A protein surface that mixes greasy side chains, acidic groups and an exposed strand backbone poses a three-part problem: a binder has to cover the grease, accommodate the charges and replace the hydrogen bonds that water supplied. Here that surface belonged to a GIY-YIG domain-containing protein, and the binder was a nanobody. All structures and binding effects below were computed, not measured.

Target sequence: MEEFVVYILYSEKFNKNYTGFTSNLIERFKSHNRLEAKGYTLKFRPWKVIHLEFFNSKSEAMKREKYLKTGIGREFIKDLIQKL

Starting nanobody: QVQLVESGGGLVQAGDSLRLSCAASGRISQFHVVAWFRQAPGKEREFVAAIIMKFGIEYYADSVRGRFTISKDNAKNTVNLRMNSLKSEDTAIYYCAAISSRRITLPILEEDVDYWGQGTQVTVSS

Modelled complex:
Amino acid sequence: MEEFVVYILYSEKFNKNYTGFTSNLIERFKSHNRLEAKGYTLKFRPWKVIHLEFFNSKSEAMKREKYLKTGIGREFIKDLIQKL
Amino acid sequence: QVQLVESGGGLVQAGDSLRLSCAASGRISQFHVVAWFRQAPGKEREFVAAIIMKFGIEYYADSVRGRFTISKDNAKNTVNLRMNSLKSEDTAIYYCAAISSRRITLPILEEDVDYWGQGTQVTVSS
């Protein structure tokens, strides 16, 4: 059974965060930190992982990612960062 | 039920290297995170390093970054801590810790740990 992970990245240097999900965090993390040629995550490198949530279902991972991108989800993320 | 066993501790001189290993009853990859904590005499147990097992992503306390390396060895079914440039301040009991939770926040806190090993003593003399 393939496992999916919802992840939150934090850029200490720029005080920025990013939320995504993937079934292959290694490839996605490398893309965000080094390989991606354009986009938000390129602008604010380097990144570190500060939060992971594991799911056995793609649909549940997608639902959780969407929630974390809402206003309530952003407050959750803000609380995580403040405790660093 | 779940058992974690550390090995590799001992007495060394400042500047030396030492390698700790953590083995589990069953596959160590069953855990989402494996970590090392340490407790010096008279102090609280503190986080040292962690590895996210599925992805091999490593996290270190600032005090050991650049000197210690956490790694997994799937063939030997262990998670290892390579400690280079040891200092007297590194003297402590080192504990292997494992986390099965589906929600993980970094850095790992002591209360997040589901399973502890019994610890192995590392003593660094000057």

Numbering runs sequentially along each chain, without an antibody scheme, and residues are the binder's unless assigned to the target. Each step edited the parent sequence, meaning the best design up to that point.

The first step combined F55->G and L106->P. In CDR2, F55 lay against target V5, N24, L25, I26 and F54; in CDR3, L106 touched target V49 and I50, pairing backbones with the latter. Predicted affinity trailed the parent sequence's by far, and no reliable pose emerged. Glycine removes the ring and proline the backbone NH, so either could have been responsible.

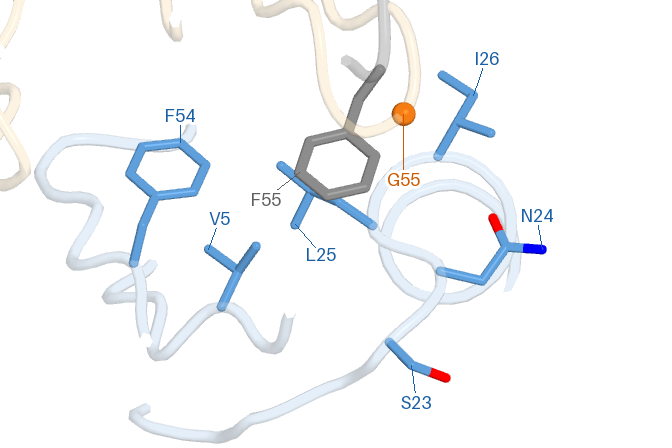
F55->G near target V5, L25, I26 and F54, with the old side chain gray, the new residue orange and target residues blue. In every panel, a dashed line is a polar contact in that particular model; the discussion ignores those that don't recur across predictions.

Next came R102->Y and I104->P in CDR3. R102 formed a salt bridge with target E3 and paired backbones with target F54, while I104 paired with target L52. The variant performed far worse in the model than the parent sequence and could not be placed confidently. Proline plausibly disrupted the strand pairing.

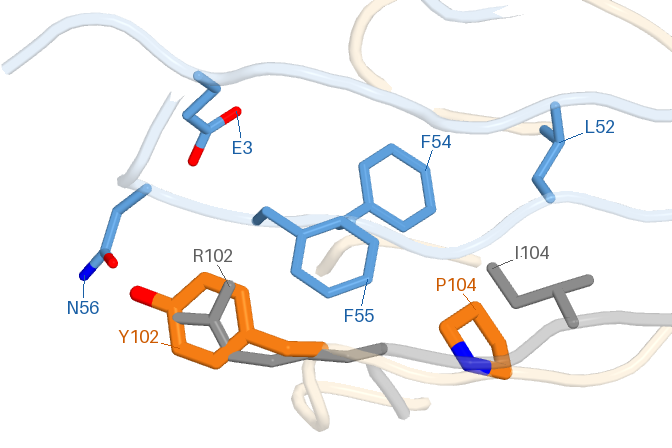
R102->Y and I104->P near target E3, L52 and F54.

H32->N changed a CDR1 residue resting on target F54, and K54->I a CDR2 lysine bridged to target E3. With these edits, predicted binding held steady, and the parent sequence stayed. Both new residues touched target F54, perhaps offsetting the lost salt bridge.

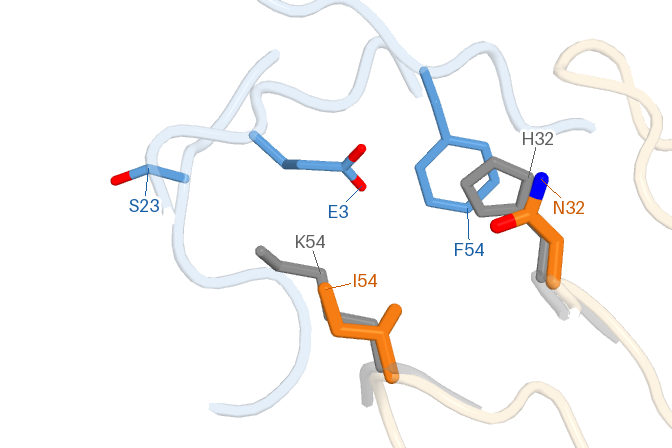
H32->N and K54->I near target E3, S23 and F54.

R102->Y, replacing a partner of target E3, was then paired with P107->L, where proline grazed target L84. The prediction was a looser binder than the parent sequence. L107 reached target I50 and L84, but Y102 kept only its backbone bond, and binder F55 left target F54. Those losses apparently outweighed the added packing.

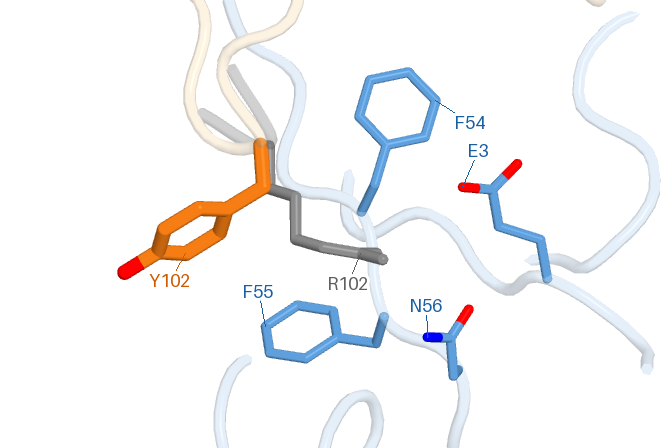
R102->Y near target E3, F54 and N56.

R103->F replaced an arginine bridged to target E53 and close to target R64, while I104->N replaced a side chain lying on target F54. Afterward, the binder was expected to hold on far more loosely than the parent sequence. With no dependable pose, the cost of putting polar asparagine against an aromatic ring was only a possible explanation.

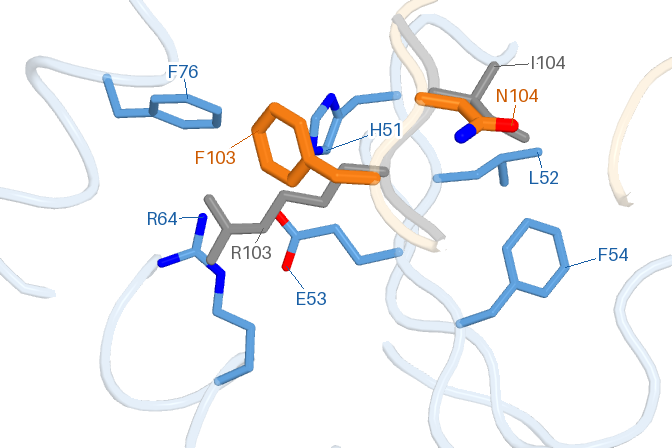
R103->F and I104->N near target E53, F54 and R64.

I52->D and G56->L altered CDR2, where I52 touched target L52 and G56 had no lasting contact. Computed affinity fell below that of the parent sequence. D52 only brushed target L52 and F54, and L56 skimmed target I26. A carboxylate probably suited this nonpolar patch poorly.

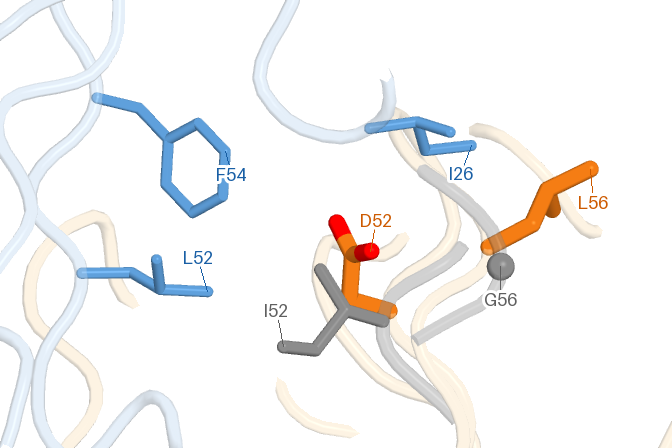
I52->D and G56->L near target I26, L52 and F54.

K54->R and R103->I changed the residues bridged to target E3 and E53, respectively. This variant was predicted to perform better than the parent sequence, and both edits were carried forward. R54 packed against target E3 and hydrogen-bonded to the backbone of target E2 and E3, though R102 lost its salt bridge. I103 still touched target E53 without placing a positive charge near target R64. Added hydrogen bonding, reduced repulsion or both may have helped.

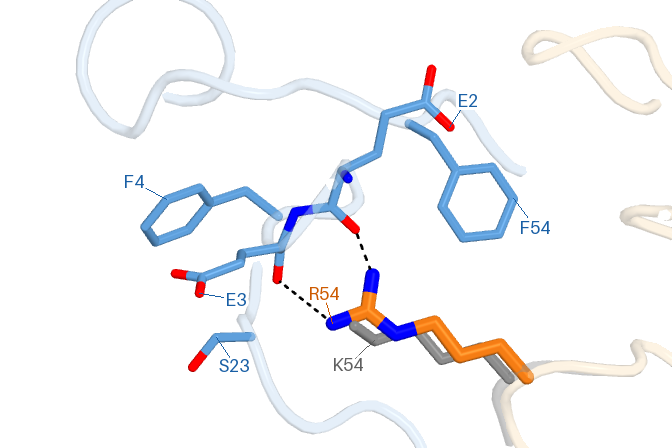
K54->R near target E2, E3 and F54.

I52->M and L106->I followed. I52 touched target V49 and L52, and L106 touched target V49 and I50. With these edits, modelled binding weakened. I106 kept the backbone bond and reached target L84, but neither new residue contacted target V49, suggesting that shape mattered as well as greasiness.

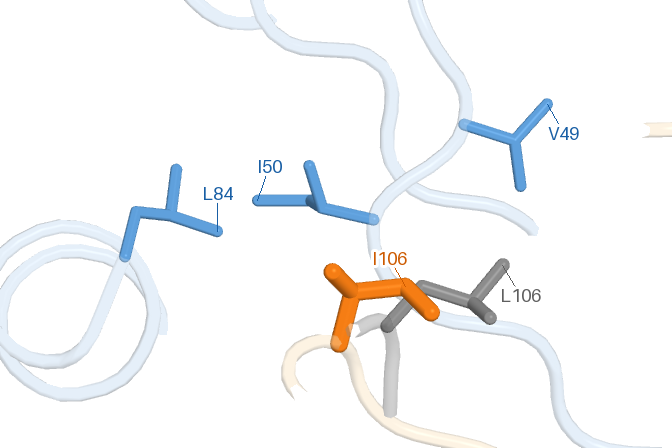
L106->I near target V49, I50 and L84.

R102->H and I104->Q changed the residues whose backbones paired with target F54 and L52. The computed result was a far looser binder than the parent sequence, with no trustworthy pose. Glutamine, like asparagine, may have been too polar for position 104, although neither was tested alone.

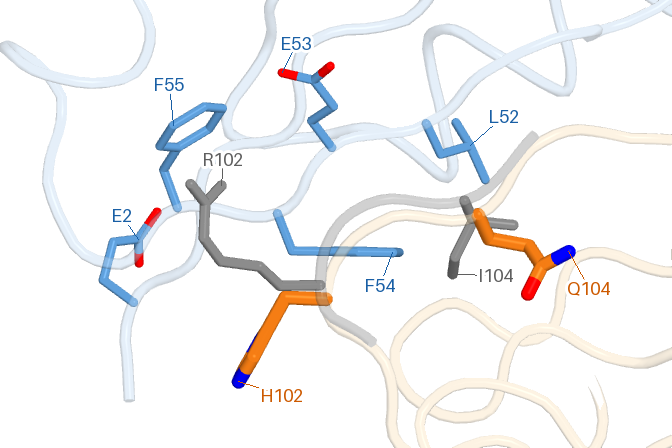
R102->H and I104->Q near target L52, E53 and F54.

H32->I replaced a histidine that now hydrogen-bonded to target E2 besides touching target F54, and I103->Y changed the residue on target E53. The binder's predicted grip became far looser than the parent sequence's. Both positions kept their packing partners, but the hydrogen bonds from positions 32 and 54 to target E2 disappeared. With other bonds gained, the contacts did not fully explain so large a drop.

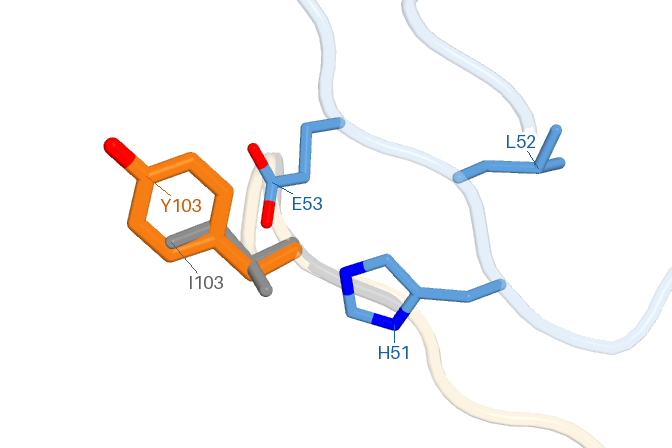
I103->Y near target H51, L52 and E53.

R54->A and F55->P edited neighbors: R54 bonded to the backbone of target E2 and E3, and F55 covered target V5, L25, I26 and F54. Predicted affinity trailed that of the parent sequence. A54 made only glancing contacts, and P55 retained just target L25 and I26. The smaller residues presumably lacked the reach.

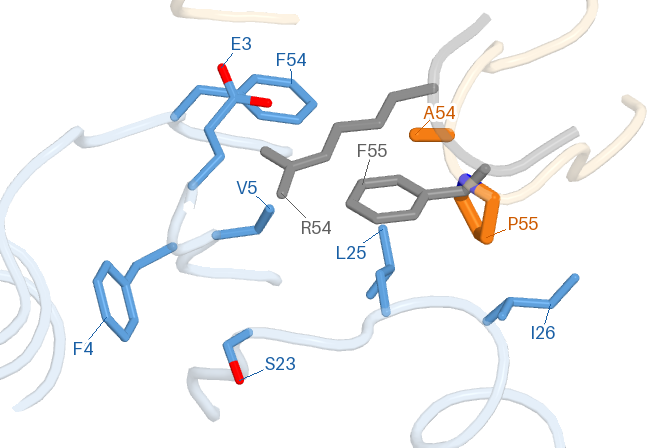
R54->A and F55->P near target E3, V5, L25, I26 and F54.

I57->L and I103->L each moved a side-chain branch. I57 in CDR2 had touched target L25, F29 and V49, and I103 target E53. In the model, the variant performed worse than the parent sequence. L103 kept its partner, L57 traded target F29 for I26, and binder Y59 lost target K48. Isoleucine's shape may have fitted better at one or both positions.

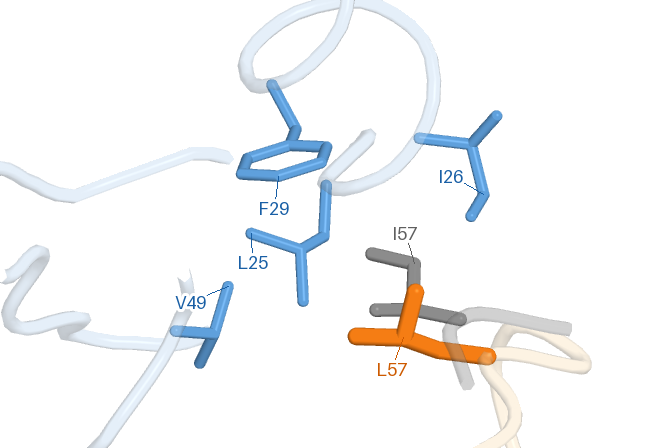
I57->L near target L25, I26, F29 and V49.

H32->Y and I104->L changed two residues resting on target F54, with H32 also bonded to target E2. Predicted binding weakened. Y32 lost that hydrogen bond, while L104 kept its backbone bonds but shifted its packing to target L52. Intact strand pairing was seemingly not enough.

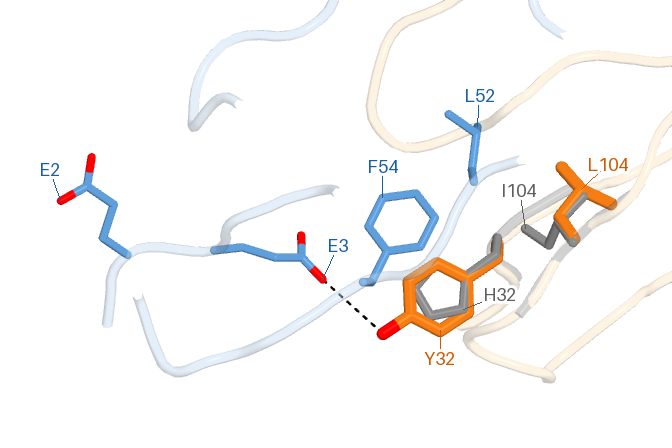
H32->Y and I104->L near target E2, L52 and F54.

H32->R again replaced the histidine contacting target E2 and F54, alongside D112->A at a CDR3 position without steady contact. The prediction was a tighter binder than the parent sequence, and both edits were kept. R32 stayed on target F54, and both R32 and R54 formed salt bridges with target E3. Arginine plausibly suited an acid beside an aromatic ring, though removing the negative charge of D112 could also have contributed.

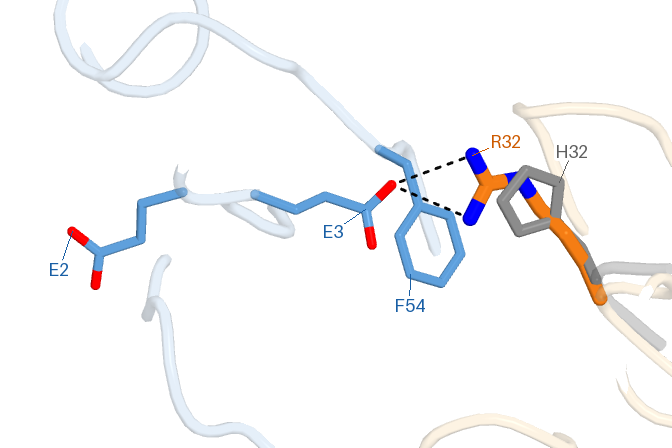
H32->R near target E2, E3 and F54.

E58->P in CDR2 and L109->E in CDR3 altered residues with no persistent target contact. Afterward, the binder was expected to hold on about as tightly as the parent sequence, which was retained. P58 stayed clear and E109 merely grazed target K83, probably too little to matter.

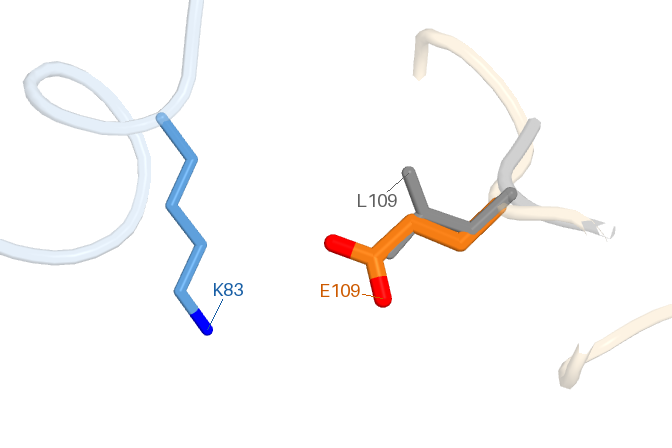
L109->E near target K83.

F55->I replaced the ring spanning target V5, L25, I26 and F54, and T105->H a CDR3 threonine hydrogen-bonded to target H51. Modelled affinity fell short of the parent sequence's. H105 kept the bond and touched target L80, but I55 reached only target L25, and I104 lost its bond to target H51. Reduced coverage of the hydrophobic patch was a likely cost.

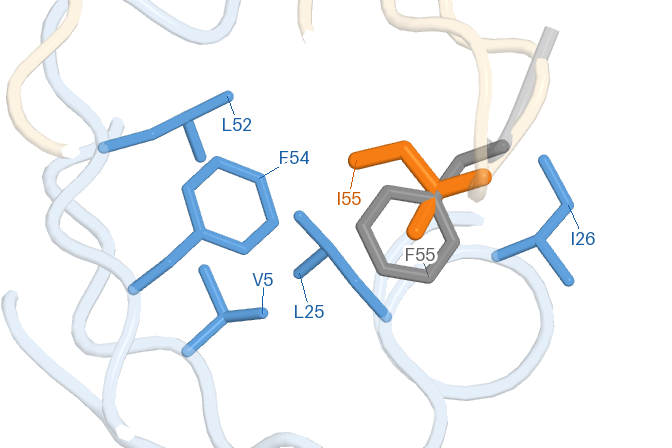
F55->I near target V5, L25, I26 and F54.

E58->P was also tried with L109->A, again at positions lacking steady contact. The variant's predicted performance was on par with the parent sequence, and it was not adopted. Neither new residue engaged the target, and a salt bridge between framework R65 and target E12 brought no evident benefit.

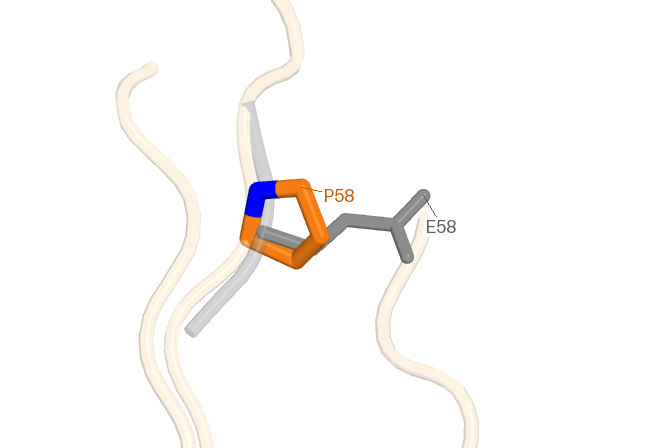
E58->P, with no target residue near enough to draw.

I52->R and Y59->R replaced CDR2 residues lying against target L52 and K48, respectively. With these edits, predicted binding weakened sharply, leaving no credible pose. Placing one positive charge on a hydrophobic patch and another beside a lysine may have been the cause.

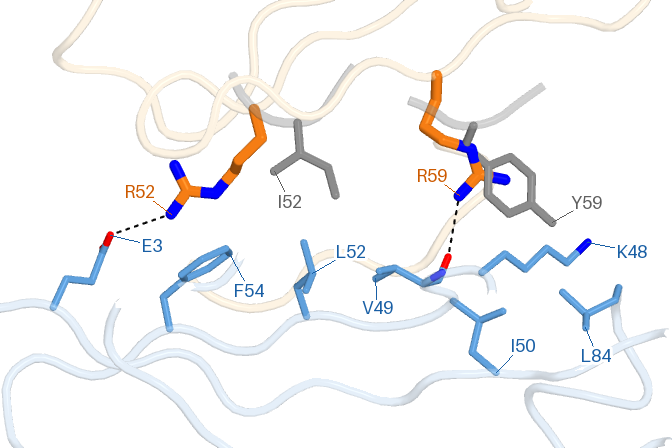
I52->R and Y59->R near target K48, V49 and L52.

The best design overall carried H32->R, K54->R, R103->I and D112->A. It was predicted to bind far better than the starting nanobody, with a confidently modelled interface.

Final sequence: QVQLVESGGGLVQAGDSLRLSCAASGRISQFRVVAWFRQAPGKEREFVAAIIMRFGIEYYADSVRGRFTISKDNAKNTVNLRMNSLKSEDTAIYYCAAISSRIITLPILEEAVDYWGQGTQVTVSS

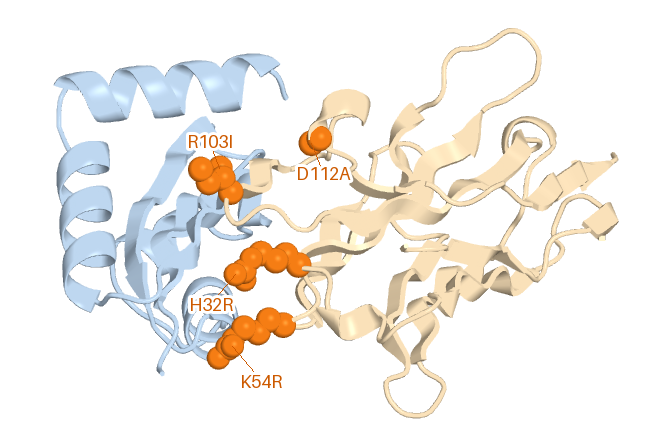
The final complex, with the target pale blue, the binder pale orange and side chains that differ from the start as orange spheres.

For this target, the predictions favored a CDR3 running along the exposed strand, with the backbones of R102, I104 and L106 paired to target F54, L52 and I50, and T105 bonded to target H51. They favored hydrophobic CDR2 side chains over the neighboring patch: I52 on target L52, an aromatic ring at position 55, and I57 against target L25, F29 and V49. Arginines at binder positions 32 and 54 complemented target E3, while isoleucine at 103 packed on target E53 without repelling target R64.

Because edits came in pairs, these individual preferences remain inferences. The predictions argued against proline or polar side chains at binder position 104, charge at 52, smaller residues at 55 and aromatic rings at 103, and for caution even in swapping leucine and isoleucine within the interface.